A tryptophan lay among the strands of the binding site, in company with a tyrosine, a methionine, a glutamate and a lysine, so that one small patch offered both nonpolar surface and charged groups. A phenylalanine and several polar loops extended the site. The target was an (S)-ureidoglycine aminohydrolase cupin domain-containing protein from Pseudomonadota, and the binder a helical miniprotein of 78 residues. All structures and binding outcomes described here were computed, and none was measured.

The target sequence was: MTIEKTLRRISPDLSQQQATGTDPQKCLSGNPMQRVHNQFANSKENFFCGTWGSTEGKWTISYSEDEFCYIIKGKAIITDQTGRSETVVQGDAFVIPAGFEGTWETIGEVEKFYSMYEE

The starting binder sequence was: QSPKEQVREKVEAQGPEKIKGNPEALHRAAREAFAAVYTSVKHYGPPTKEEKQDLKDLLAYVQKLRREAIEDEKRRAQ

Modelled complex:
């Protein structure tokens, strides 16, 4: 039993995904609704790639994984535990490293490609 | 809706006849469901204690199904 070992394209299209809300205990403002389309997982189930999007809102984040992000469209503000913020917009690429604690705030709507690695 | 319920729904969406008695198809469906749940939980807030345990349990279930699919492949090859 083997996962097919061919090139995997990652689609930006989220239209076929169900929107889901945020746990109220995690949400700081707004009523963000996310869509996620995971499109690759390795055999060890610790590396994932796909496309994610969310409507406007702010929530806490706490990462045990490294996550590479590329913003396809929209805008977000990411704030760390010291209160330092970075604004990311379409075309920006960044990593949220394992151990990161802080907040994600979506302005309007946002979509990104992601890759996650969990040790 | 709990992570375990989300996995069950995605597996059931494969159709009973397609995965009945087919360990590889069941394993593949469970892998897809786990990946969707994992990435959703990881994108929103600190995981709760319950969510952490559910992800651990779901991963163990996927690994169990992997072993069963491997054993079935060995049986069919002999």
């Amino acid at each position: 039993m083997t996962i097919e070992k061919t090139l995997r394209r990652i689609s930006p299209d989220l239209s076929q995904q169900q929107a889901t809300g945020t746990d109220p205990q995690k949400c700081l403002s707004g009523n963000p609704m996310q869509r996620v389309h995971n499109q690759f997982a390795n055999s060890k189930e610790n590396f994932f790639c796909g496309t994610w999007g969310s409507t406007e809102g702010k929530w806490t984040i706490s990462y045990s994984e490294d996550e590479f992000c590329y913003i396809i469209k929209g805008k977000a503000i990411i704030t760390d535990q010291t209160g330092r913020s970075e604004t990311v917009v379409q075309g920006d690429a960044f990593v949220i490293p394992a151990g990161f604690e802080g907040t994600w705030e979506t302005i309007g709507e946002v979509e990104k490609f992601y890759s996650m690695y969990e040790e | 809706q709990s992570p375990k319920e989300q996995v069950r729904e995605k597996v059931e969406a494969q159709g009973p006849e397609k995965i009945k008695g087919n360990p590889e198809a069941l394993h593949r469906a469970a892998r897809e469901a786990f990946a969707a749940v994992y990435t959703s939980v990881k994108h929103y807030g600190p995981p709760t204690k319950e969510e952490k345990q559910d992800l651990k349990d779901l991963l163990a279930y996927v690994q169990k199904l992997r072993r069963e699919a491997i054993e079935d492949e060995k049986r069919r090859a002999q």

The first candidate carried R66L, in the binder's third helix, where Arg66 had no consistent contact with the target. Predicted affinity worsened greatly relative to the start. The variant could not be placed reliably on the target, and the contacts did not explain the loss.

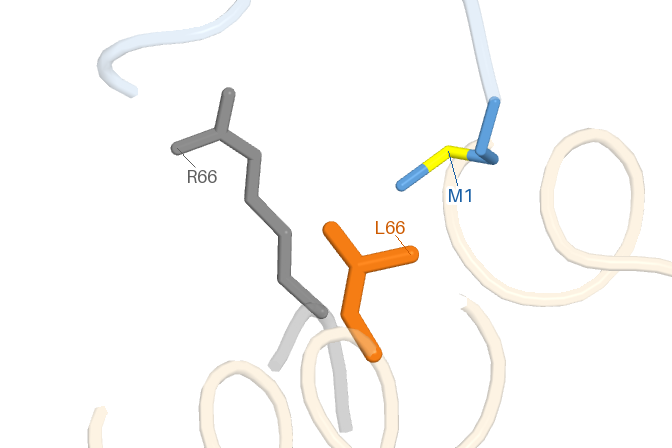
R66L is laid onto the earlier design's pose near target Met1, with the old side chain gray, the new one orange and the target blue. Dashes in these pictures mark polar contacts in a single prediction; the text follows the consensus of the predictions, so the two can differ.

R31H altered the second helix, where Arg31 lay against target Ile3, formed a salt bridge with Glu45 and hydrogen-bonded to the backbone of Ala41 and Asn42. The binder bearing it was predicted to hold the target less well than the start. No dependable complex emerged; in this background, the shorter, mostly neutral histidine may not have made up for arginine's reach and charge.

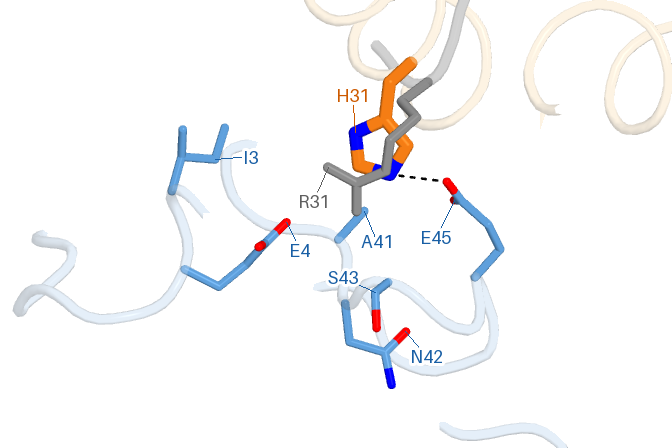
R31H is shown with target Ile3, Ala41, Asn42 and Glu45.

T39F+Y44L changed the same helix. Binder Thr39 had rested on target Asn38, Phe48, Tyr114 and Met116, while binder Tyr44 met target Thr22 and Gln34 and made a backbone hydrogen bond to Lys26. The modelled affinity of this candidate came out behind that of the start. Its placement was uncertain, and although crowding by the phenylalanine was plausible, the effects of the two mutations could not be separated.

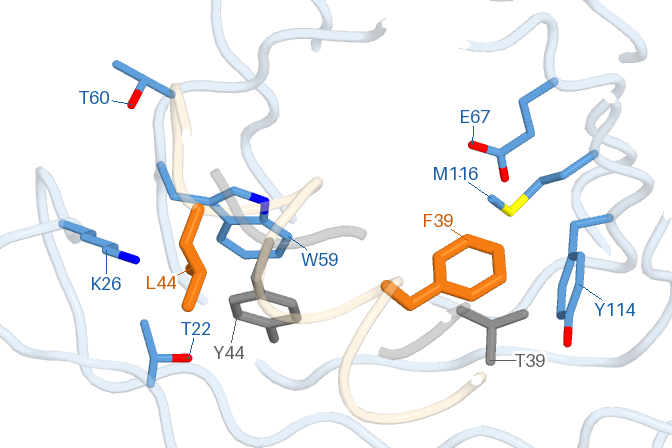
T39F+Y44L is shown with target Thr22, Lys26, Tyr114 and Met116.

P46L+P47A replaced both prolines in the loop after the second helix. Pro46 had contacted target Thr60 and Ser62, and Pro47 had grazed target Lys26 and Ser62. When these mutations were introduced, predicted affinity fell. No binding mode was well defined, perhaps because the prolines, which restrict backbone motion, had helped to shape the loop.

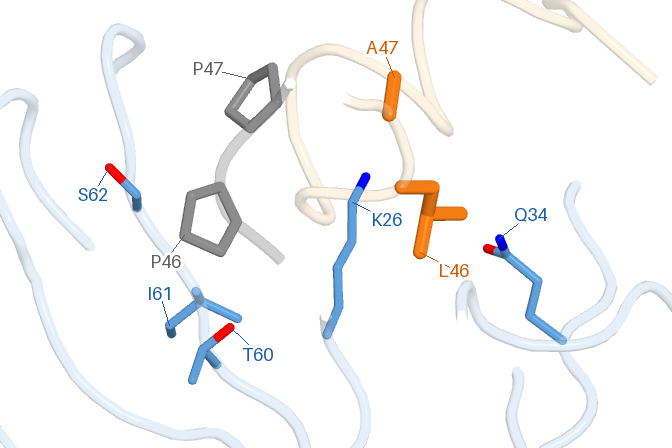
P46L+P47A is laid onto the earlier design's pose beside target Lys26, Thr60, Ile61 and Ser62.

E51R reversed the charge of Glu51, a third-helix residue that formed a salt bridge with target Lys26. Under this mutation, computed affinity went down. The new contacts could not be established, but an attraction to the lysine had probably become a repulsion.

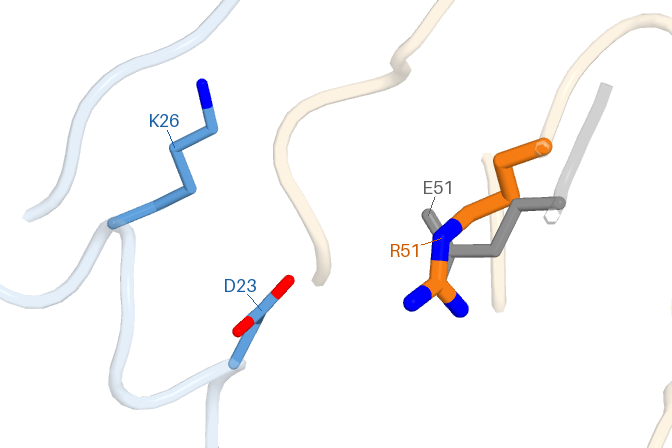
E51R is shown with target Asp23 and Lys26.

Y44A, again made in the starting design, removed the ring that lay against target Thr22 and Gln34. Predicted binding was sharply up, and this candidate became the best design so far. Ala44 only brushed target Lys26, Gln34 and Trp59, but neighbouring binder His43 gained a backbone hydrogen bond to target Gln34 and close contact with Glu67, and binder Val62 reached target Glu45. The bulky ring had probably kept the end of the helix from settling into the site. Y44A was carried forward.

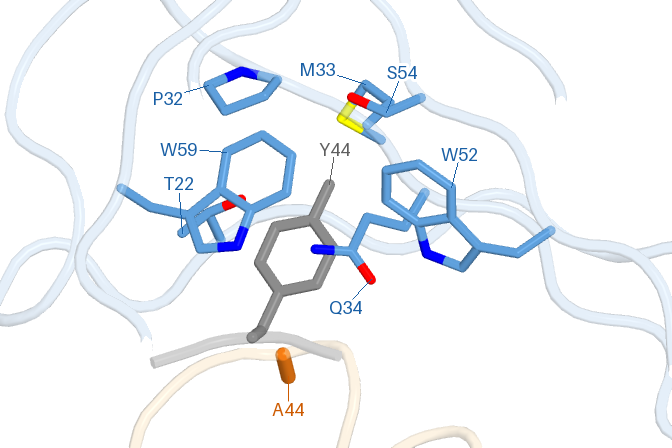
Y44A is shown with target Thr22, Gln34, Trp52 and Trp59.

H43Y+P46I changed positions on either side of the new alanine. Binder His43 had nestled among target Trp52, Tyr114 and Met116, hydrogen-bonding to Glu67 and Lys112, while binder Pro46 lay along target Lys26 and Thr60 to Ser62. Modelled affinity worsened greatly against the best design so far. Tyr43 occupied the same pocket and kept a hydrogen bond to target Glu67 but none to Lys112, and Ile46 merely skimmed target Asp23. Binder Lys42 also lost its salt bridge to target Glu65 as nearby contacts rearranged. Either mutation could have been responsible.

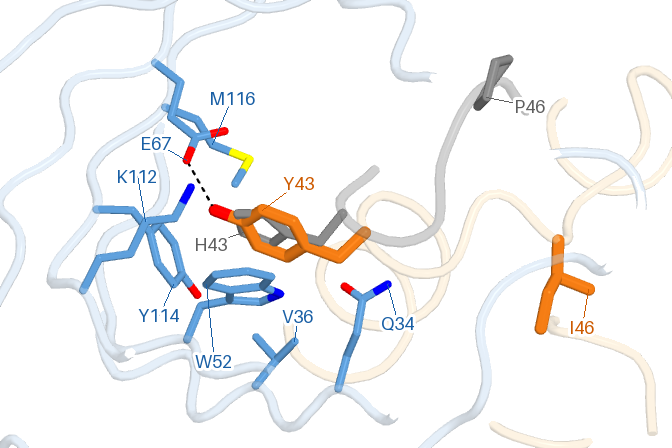
H43Y+P46I is shown with target Trp52, Glu67, Lys112 and Tyr114.

H43I replaced only the histidine that linked target Glu67 and Lys112. The resulting binder was expected to hold the target far less well than the best design so far. It had no reliable placement, consistent with a branched hydrocarbon being unable to satisfy either charged partner.

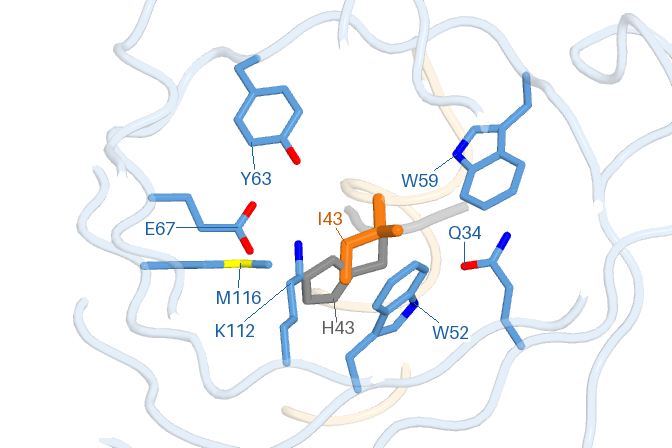
H43I is shown with target Trp52, Glu67, Lys112 and Met116.

T39F was next made without Y44L, enlarging the threonine that sat against target Asn38, Phe48, Tyr114 and Met116. Set against the best design so far, its predicted affinity came out far behind. The complex was poorly defined, and the likeliest explanation was that a phenyl ring did not fit where the helix ran close to the target's strands.

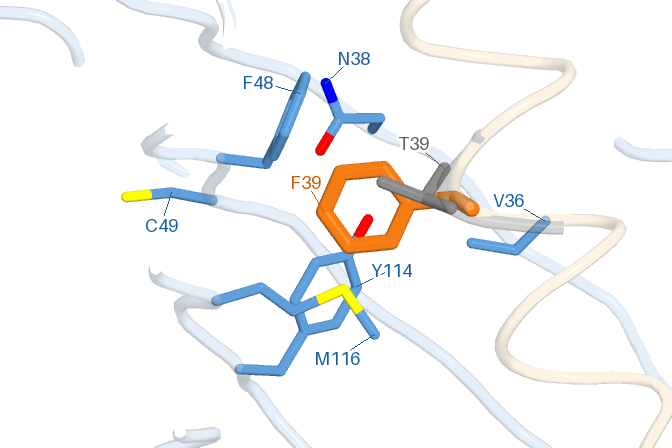
T39F is laid onto the earlier design's pose among target Asn38, Phe48, Tyr114 and Met116.

E73L lay late in the third helix, where Glu73 made only glancing contact with target Met1 and Thr2. When leucine was put there, computed affinity fell. Leu73 found no lasting partner, and binder Gln63 lost its hydrogen bond to the backbone of target Lys44, suggesting an indirect effect on how this helix sat.

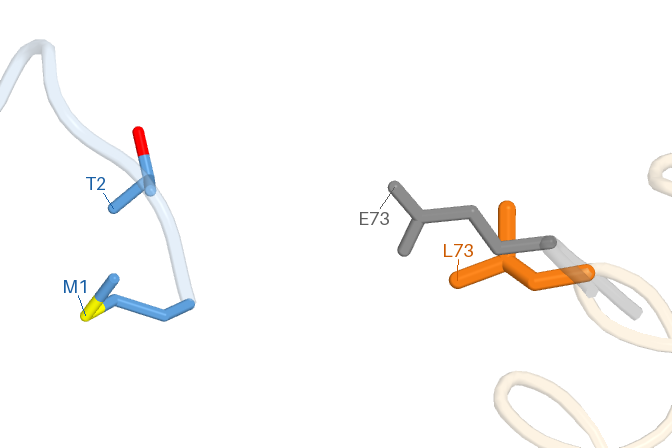
E73L is shown with target Met1 and Thr2.

G45N added a side chain to the binder's loop, where Gly45 lightly touched target Lys26, Trp59 and Thr60. Under this mutation, predicted affinity went down steeply. No trustworthy arrangement was obtained. Glycine may have been needed for the geometry of the turn, or because there was little room beside the target.

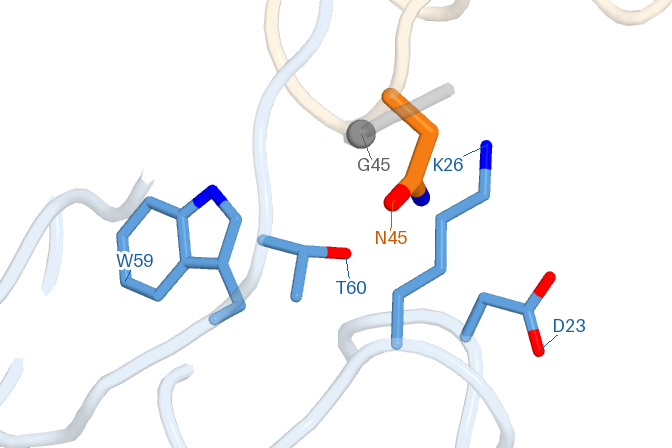
G45N is shown with target Asp23, Lys26, Trp59 and Thr60.

R31H+L59K changed two binder residues that met target Glu45, Arg31 through its salt bridge and Leu59 through side-chain contact from the third helix. With both in place, modelled binding was up, and the pair joined Y44A in the best design so far. His31 hydrogen-bonded to target Glu45 and the backbone of Ala41, while Lys59 lay against that glutamate. Binder Phe34 and Arg66 gained contact with target Phe48 and Ser43, respectively, although binder Thr39 parted from target Met116. Since R31H alone had been unfavorable, the lysine may have restored positive charge near the glutamate, though it formed no salt bridge. However, Y44A was now present too, and L59K was never examined alone, so the gain could not be assigned to one mutation.

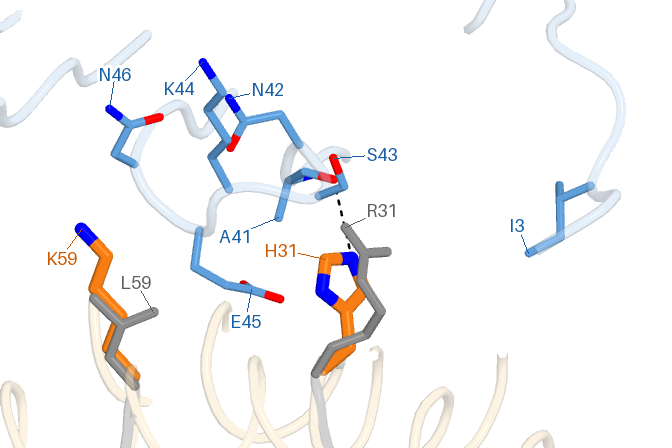
R31H+L59K is shown with target Ala41, Ser43, Lys44 and Glu45.

H43F kept an aromatic ring beside target Trp52 but removed the nitrogens with which binder His43 bonded to target Glu67 and Lys112. Predicted affinity worsened. Phe43 filled the pocket and also reached target Val36, yet both side-chain hydrogen bonds were gone, as was the salt bridge from binder Lys42 to target Glu118. Taken with the tyrosine and isoleucine variants, this suggested that the pocket favored a compact ring able both to donate and to accept hydrogen bonds.

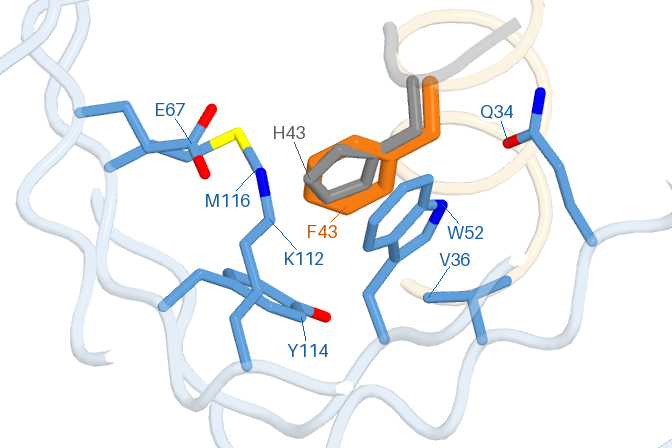
H43F is shown with target Val36, Trp52, Glu67 and Lys112.

H27Y+A44Q enlarged two lightly engaged residues of the second helix: His27, near target Met1, and Ala44, near target Lys26, Gln34 and Trp59. This binder was predicted to hold the target about as well as the best design so far, and was not retained. Tyr27 leaned on target Ile3, while Gln44 added only faint contacts with target Thr20, Gly21 and Thr22. Position 44 thus seemed able to accommodate a flexible side chain, although opposing effects of the two mutations could not be excluded.

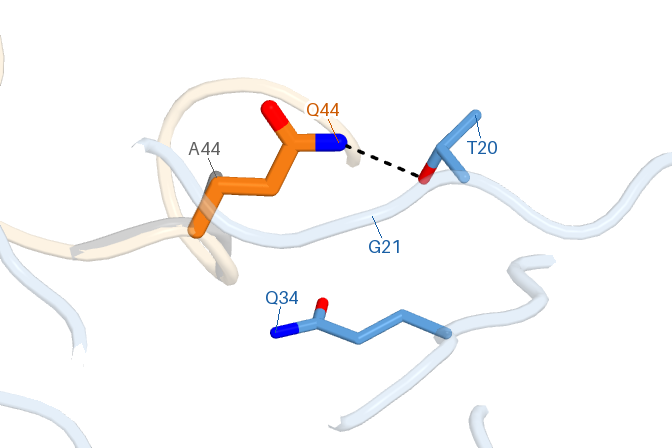
A44Q is shown with target Thr20, Gly21 and Gln34.

F34Y added a hydroxyl to the second-helix ring that rested on target Glu45 and Phe48. Its computed affinity came out roughly even with the best design so far, which stayed unchanged. Tyr34 kept the same partners, so the ring appeared to supply the contact, with little contribution from the hydroxyl.

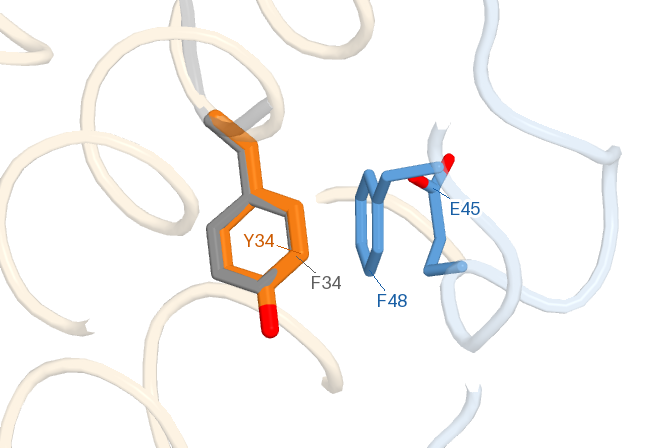
F34Y is shown with target Glu45 and Phe48.

A35G removed the methyl group with which Ala35, in the second helix, met target Phe48. When glycine was substituted, predicted affinity held about level, and alanine was kept. Gly35 made only slight contact with target Asn38 and Phe48, implying that the methyl group contributed little.

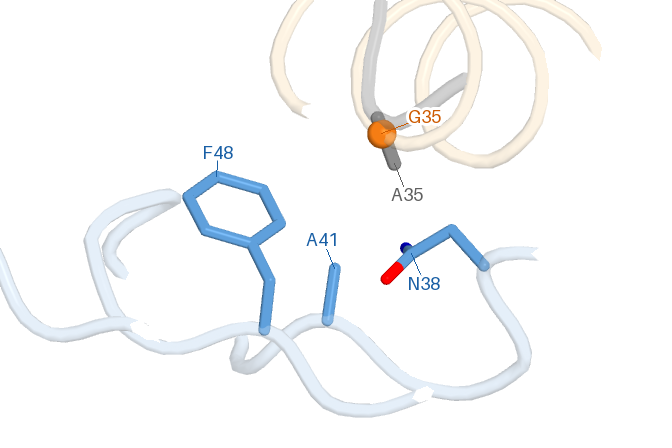
A35G is shown with target Asn38, Ala41 and Phe48.

A35R placed a long, charged side chain at that same contact with target Phe48. Under this mutation, modelled affinity went far down. The binder could no longer be positioned with confidence, probably because a space that suited alanine or glycine was too tight for arginine.

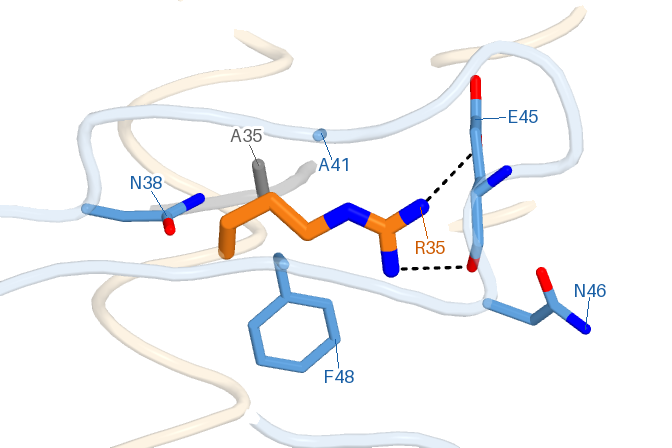
A35R is shown with target Asn38, Ala41, Glu45 and Phe48.

The best design overall was therefore R31H+Y44A+L59K, which had a confidently modelled interface and was predicted to bind far better than the start. Its sequence was: QSPKEQVREKVEAQGPEKIKGNPEALHRAAHEAFAAVYTSVKHAGPPTKEEKQDLKDLKAYVQKLRREAIEDEKRRAQ

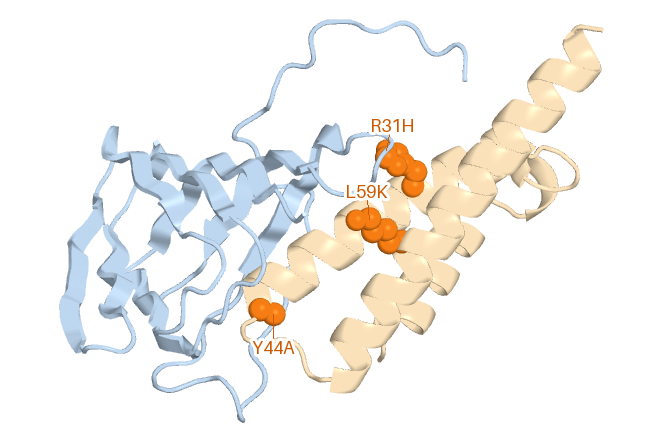
The whole final complex is shown with the target pale blue, the binder pale orange and the side chains of R31H+Y44A+L59K as orange spheres.

Taken together, the predictions favored a binder whose second helix lay close against the target's strands. At binder position 43 they preferred histidine, which fitted beside target Trp52 while bonding to Glu67 and Lys112. Around target Phe48 they favored small residues at binder positions 35 (alanine or glycine) and 39 (threonine), and accepted either phenylalanine or tyrosine at 34. Alanine served far better than tyrosine at binder position 44, where glutamine also appeared tolerable. Binder Tyr38 bonded to target Glu118, and binder Lys42 to target Ser64, Glu65 and Glu118, although neither position was varied.

At the edges of the site, the predictions favored keeping the binder's Gly45, Pro46 and Pro47 loop, an acidic residue at 51 opposite target Lys26, and His31 together with Lys59 around target Glu45. They argued against bulk at binder positions 35 and 39, a purely hydrophobic residue at 43 and a positive charge at 51. They also disfavored leucine in place of binder Arg66 or Glu73, even though those residues had made little or no contact with the target when they were mutated.